# Nanobody swaps against a DUF982 domain-containing protein

The target was a DUF982 domain-containing protein from the Rhizobium/Agrobacterium group.

Target sequence: MTEEDFCRRFITQIELLCSDGRKPFGLVPRWYAMVVASRYWRECGQDGMSPEECAIEDSAYWEDDRRP

Starting nanobody, numbered sequentially along the chain: EVQLVESGGGLVQAGGSLRLSCAASGFTISDSVMGWYRQAPGKQRVVVASIVGENLTDYANSVKGRFTISRDNAKNTVYLQMNSLKPEDTAVYYCARFDYNGDPWRLSWGQGTQVTVSS

Predicted structure:
Amino acid sequence: MTEEDFCRRFITQIELLCSDGRKPFGLVPRWYAMVVASRYWRECGQDGMSPEECAIEDSAYWEDDRRP
Amino acid sequence: EVQLVESGGGLVQAGGSLRLSCAASGFTISDSVMGWYRQAPGKQRVVVASIVGENLTDYANSVKGRFTISRDNAKNTVYLQMNSLKPEDTAVYYCARFDYNGDPWRLSWGQGTQVTVSS
């Protein structure tokens, strides 16, 4: 799988996870996903995770980062 | 070390204007996702405006047309111009950086600056 194909699928999945109105850290879902996708390509590829699995794992952090 | 320092808050009458500043150090704002968030007493912190790159800005519906996020890369500073202020805008305003190089990913916050809008 190419980086381009991985990132496209990752971004699509982030947008789907946000279809209920959630925003990752309050950010536009597509913009957020574009910023982080390349790092997931490099890191998730080592673990054999799909782009969709990586996106789901990322979403676990969205609600735990409230501050102050 | 990453630091974000907000300034420019204060007391203003409804209909007035304020300009908030966020001086950043320890990273380059042009390479980052930056935002302004606010927290009213007893409420959750919510996004007000965000900026990615030079041309990509987004605003909460309650502030569209009144607030403008911008940046000055030479000063490594993000601004929030707030016009036509309403009492509902009263909150502590926080500058934030999305730290996508961290583990786990998270927002890095400034100390906050109080904005109080009197009717």

All structures and changes in binding described here came from computation, not experiment.

## 1. Position 53

The first design swapped G to F at position 53 in CDR2. The glycine's contacts were unknown, since the starting nanobody could not be placed reliably on the target. Predicted binding was stronger, and this became the running best. F53 lay against target W31, M34 and V35, where its ring probably supplied a hydrophobic anchor that glycine could not.

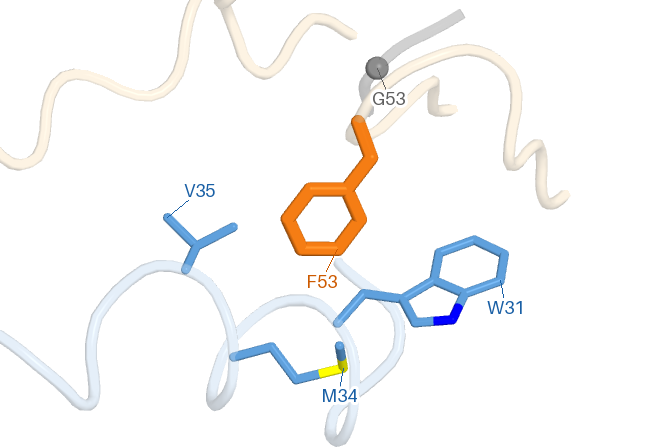
G to F at position 53, with the old residue gray, the new one orange and target W31, M34 and V35 blue. Only one of the repeated predictions is pictured each time, with dashes for its possible hydrogen bonds; some don't hold up in repeat predictions, and the text doesn't count them.

## 2. Positions 100 and 105

Two CDR3 swaps came together: Y to T at position 100 and W to Q at position 105. Y100 had touched target V35 and V36, with a backbone hydrogen bond to R39, while W105 had rested on target V36, R39 and Y40. The pair was predicted to be harmless but was not kept.

T100 lost target V36. Q105 retained V36, lost R39 and hydrogen-bonded to Y40, and binder F53 left target W31. The new bond may have offset the reduced packing.

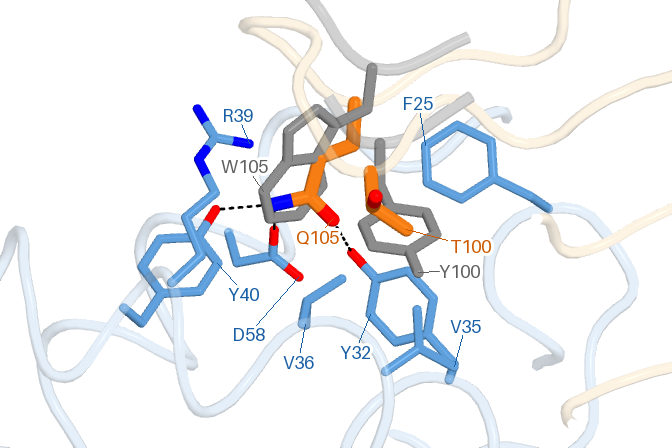
Y to T at position 100 and W to Q at position 105, near target V35, V36, R39 and Y40.

## 3. Position 57

In CDR2, T to S at position 57 shortened a residue that only grazed target W31. Predicted binding was about the same, and the running best stood. Serine grazed W31 too, suggesting that threonine's methyl group contributed little.

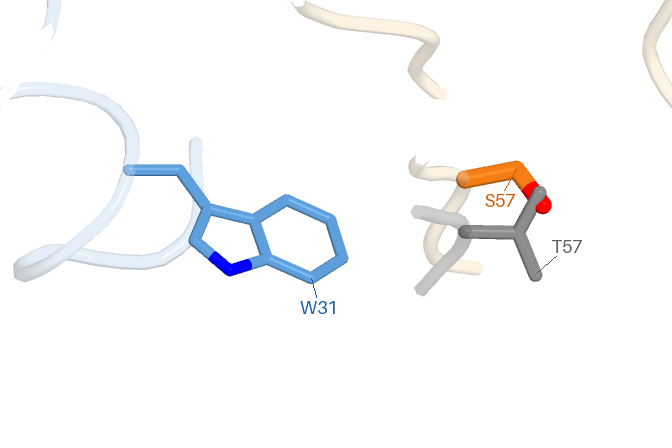
T to S at position 57, beside target W31.

## 4. Position 101

The swap N to G at position 101 removed a CDR3 side chain in marginal contact with target R39. The design came out level in the prediction and was set aside. G101 made a backbone hydrogen bond to R39, perhaps offset by the cost of ordering a more flexible loop.

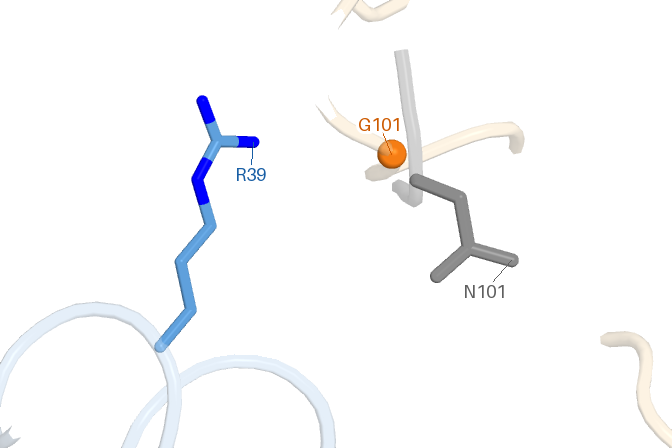
N to G at position 101, beside target R39.

## 5. Positions 104 and 105

This design combined P to R at position 104 with W to Y at position 105, both in CDR3. P104 had no lasting contact, whereas W105 lay against target V36, R39 and Y40. Predicted binding was much stronger, and both swaps entered the running best.

R104 reached target Y61, and Y105 kept tryptophan's partners while adding a hydrogen bond to R39. Binder Y100 now leaned on target R39, giving up its backbone bond there and its contacts with V35 and V36. Arginine's reach and tyrosine's combination of ring and hydroxyl may both have helped, but this design did not separate them.

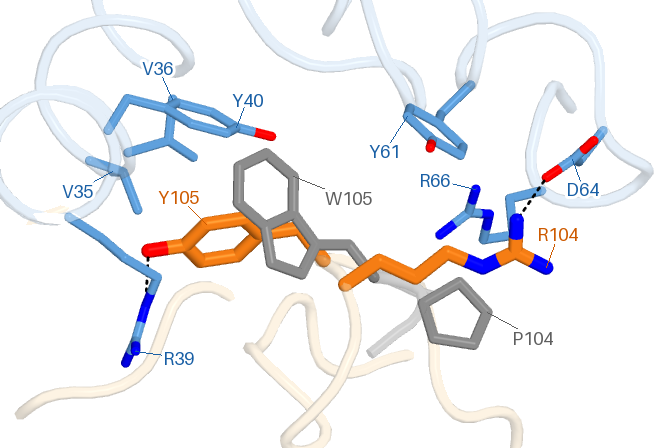
P to R at position 104 and W to Y at position 105, near target V36, R39, Y40 and Y61.

## 6. Positions 56 and 100

Next came L to Y at position 56 in CDR2 and Y to W at position 100 in CDR3. The old residues touched target W31 and R39, respectively. Predicted binding hardly moved, and neither swap was retained. Each larger side chain kept the same partner, so the extra bulk apparently found little more to cover.

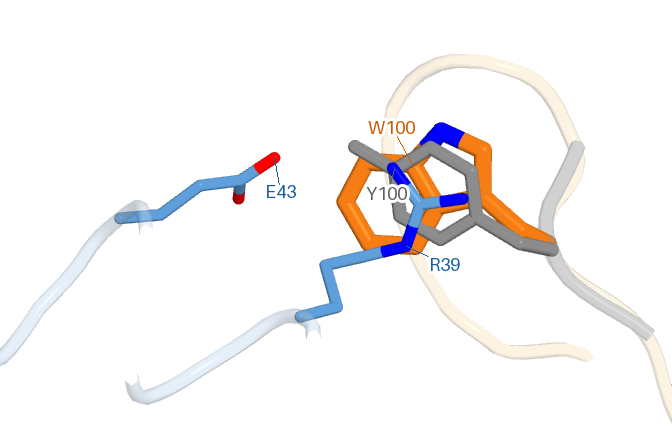
Y to W at position 100, with target R39 and E43.

## 7. Position 31

In CDR1, D to N at position 31 neutralized a residue with no persistent target contact. The swap was predicted to be harmless, and the running best was unchanged. N31 found no partner either, so the charge probably lay too far from the target to matter.

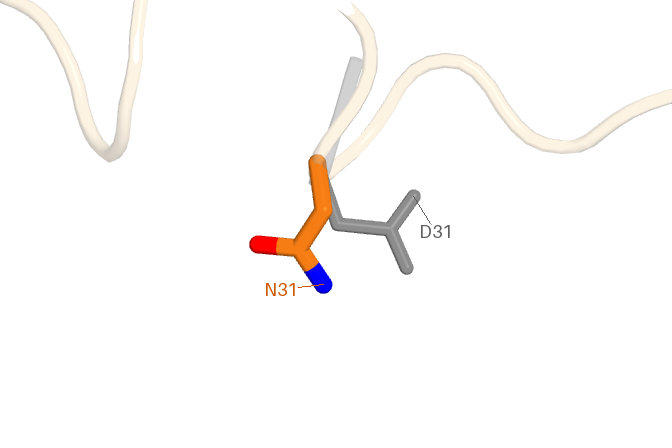
D to N at position 31, with no target residue close enough to draw.

## 8. Position 98

The swap F to H at position 98 altered a CDR3 residue nestled among target F25, L27, Y32, V35 and V36. It was predicted to weaken binding and was dropped.

H98 held only F25 and L27, and the nanobody shifted. Binder Y105 lost its contact and hydrogen bond with target R39, and binder R45 left target P68. Binder Y100 and G102 gained backbone bonds to R39, and Y100 regained target V35. Histidine was probably too polar for this hydrophobic patch.

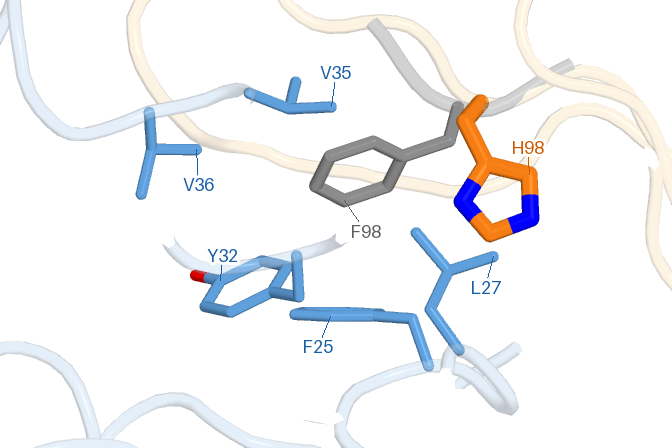
F to H at position 98, among target F25, L27, Y32, V35 and V36.

## 9. Positions 58 and 105

This design paired D to W at position 58 in CDR2 with Y to V at position 105 in CDR3. Binder D58 had formed a salt bridge with target K23 and touched V28 and W31. Y105 had covered target V36, R39 and Y40, hydrogen-bonding to R39.

The design came out far behind in the prediction and was discarded. No reliable placement remained from which to read contacts. Losing the salt bridge, the tyrosine's interactions or both could have been responsible.

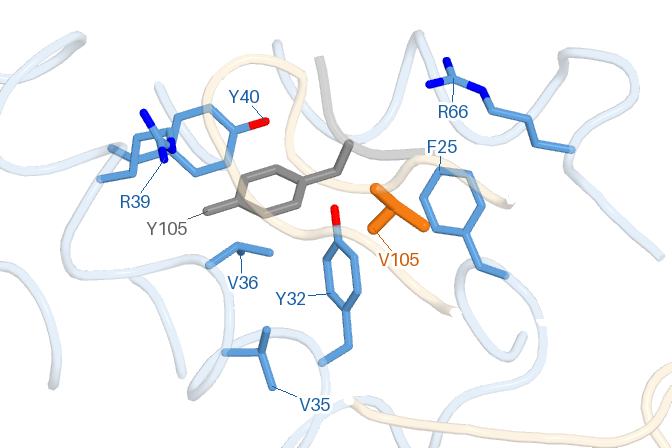
Y to V at position 105, overlaid on the earlier design's pose near target V36, R39 and Y40.

## 10. Position 107

In CDR3, L to W at position 107 enlarged a residue resting on target F25. The swap was predicted to be harmful, so leucine stayed.

W107 hydrogen-bonded to the F25 backbone and touched target L27, but the nanobody moved. Binder Y37 lost its own bond to that backbone, while binder R45 and F53 left target P68 and W31, respectively. Binder Y100 recovered target V35, V36 and its backbone bond to R39. The bulky ring may have pushed the nanobody out of a better seating.

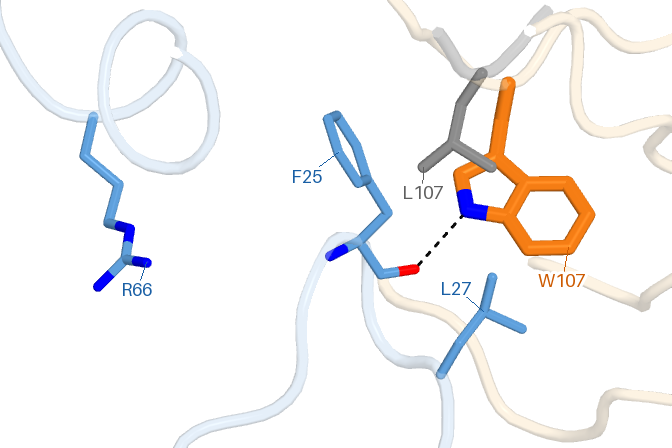
L to W at position 107, with target F25, L27 and R66.

## 11. Position 57

The swap T to K at position 57 put a charge where CDR2 brushed target W31. Predicted binding was essentially unchanged, and threonine was kept. Lysine also only brushed W31. Together with the serine result, this suggested a tolerant position at the interface's edge.

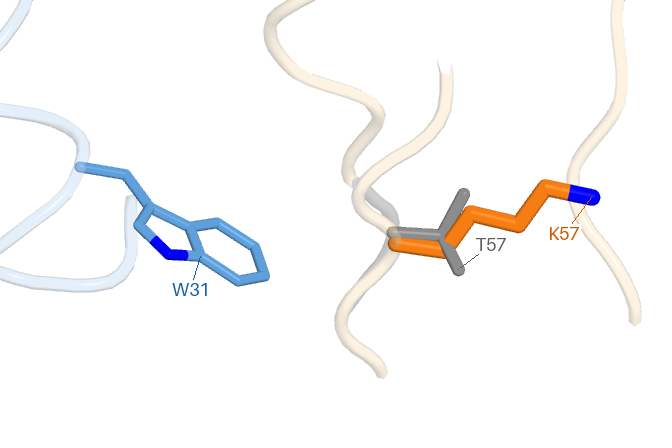
T to K at position 57, beside target W31.

## 12. Position 58

Here D to Y at position 58 replaced the CDR2 aspartate that paired with target K23 and touched V28 and W31. Predicted binding was far weaker, and the swap was rejected. As in design 9, the nanobody could not be placed with confidence, but this time position 58 alone sufficed. The site probably needed aspartate's negative charge, its small size or both.

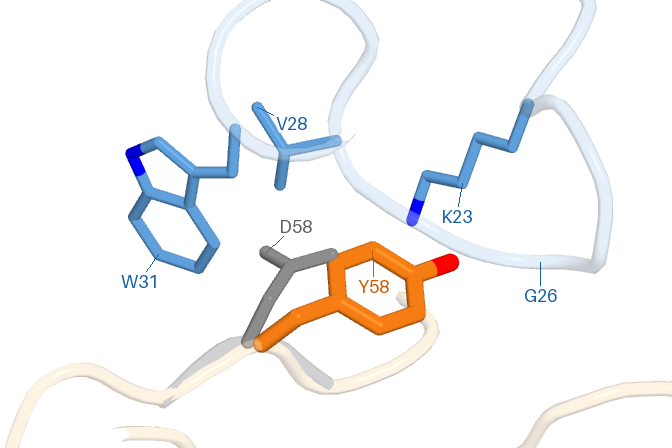
D to Y at position 58, overlaid on the earlier design's pose with target K23, G26, V28 and W31.

## 13. Position 100

In CDR3, Y to H at position 100 changed the ring lying against target R39. The prediction was roughly a tie, leaving the running best in place. H100 still met R39, although binder R45 lost target P68. As with tryptophan earlier, the kind of ring seemed to matter little.

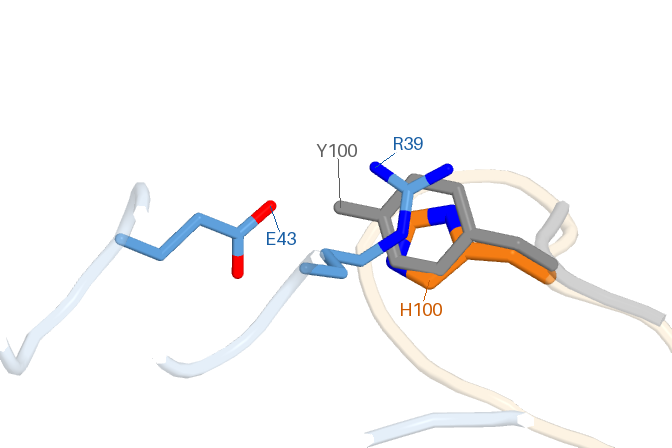
Y to H at position 100, with target R39 and E43.

## 14. Position 98

The swap F to M at position 98 replaced the CDR3 ring touching target F25, L27, Y32, V35 and V36. This design came out ahead in the prediction and became the running best.

M98 kept only F25, L27 and Y32, and binder F53 left target W31. However, binder Y100 gained a hydrogen bond to target E43, binder Y105 reached target F25, and binder L107 made a backbone bond to target E63. Being nonpolar, unlike histidine, and more flexible than phenylalanine, methionine may have suited the patch while letting CDR3 settle.

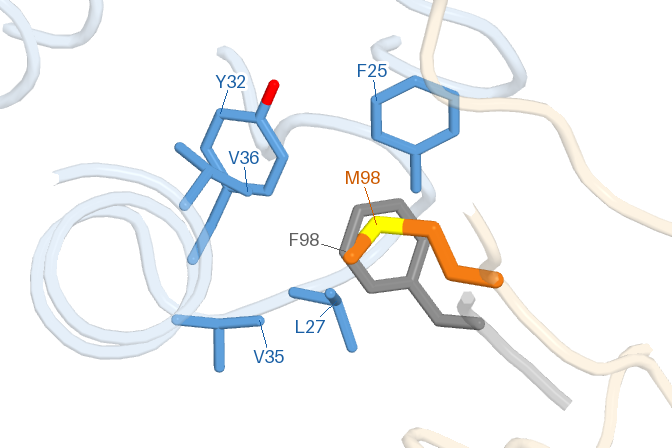
F to M at position 98, among target F25, L27, Y32, V35 and V36.

## 15. Position 107

With L to Y at position 107, a ring replaced the CDR3 leucine that touched target F25 and had a backbone bond to E63. The swap was predicted to weaken binding greatly and was not adopted. Y107 still touched F25 and hydrogen-bonded to its backbone, but the E63 bond was gone. Like tryptophan, tyrosine may have been too bulky, though the contacts did not explain so large a loss.

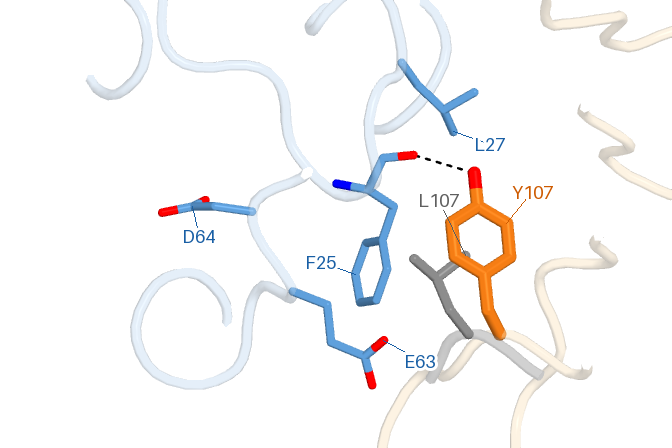
L to Y at position 107, with target F25, L27, E63 and D64.

## 16. Position 104

The swap R to V at position 104 shortened the CDR3 residue lying on target Y61. Predicted binding was much weaker, so arginine stayed. Valine still touched Y61, leaving the result unexplained by contacts alone. Arginine's charge may have favored the aromatic ring or the acidic target stretch around E63 and D64.

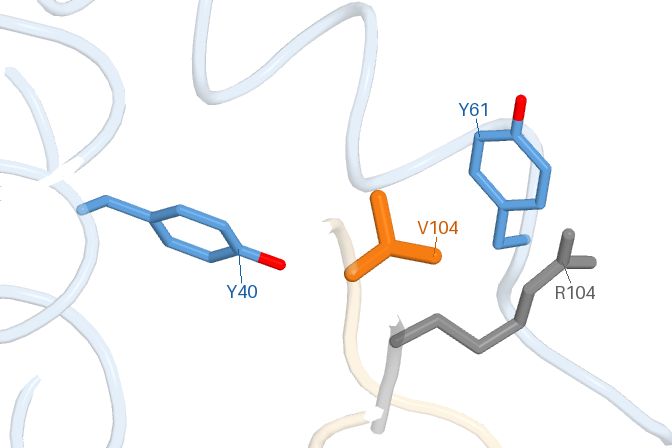
R to V at position 104, with target Y40 and Y61.

## What the target wants from a binder

Design 14 was the overall best, carrying G to F at position 53, F to M at position 98, P to R at position 104 and W to Y at position 105. Its interface was confidently modelled, and its predicted binding was far stronger than the starting nanobody's.

Final sequence: EVQLVESGGGLVQAGGSLRLSCAASGFTISDSVMGWYRQAPGKQRVVVASIVFENLTDYANSVKGRFTISRDNAKNTVYLQMNSLKPEDTAVYYCARMDYNGDRYRLSWGQGTQVTVSS

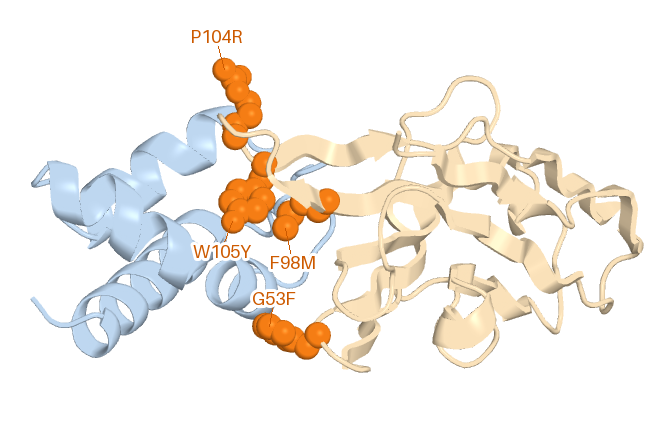
The final complex, with the target pale blue, the binder pale orange and side chains differing from the start as orange spheres.

The predictions favored nonpolar side chains on the target's hydrophobic surface: phenylalanine at binder position 53 against M34 and V35, flexible methionine at 98 against F25, L27 and Y32, and leucine at 107 against F25. Around these, they favored aspartate at 58 for target K23, arginine at 104 for target Y61, and tyrosine at 105 for target F25, V36, R39 and Y40, although 105 was never changed alone. Untested supporting contacts included binder Y37's bond to the target F25 backbone and binder R106's salt bridge with target E63.

The predictions argued against polar histidine at binder position 98, aromatic rings at 58 or 107, and a short, uncharged valine at 104. Positions 31, 56, 57, 100 and 101 tolerated the swaps tried, with no predicted gain.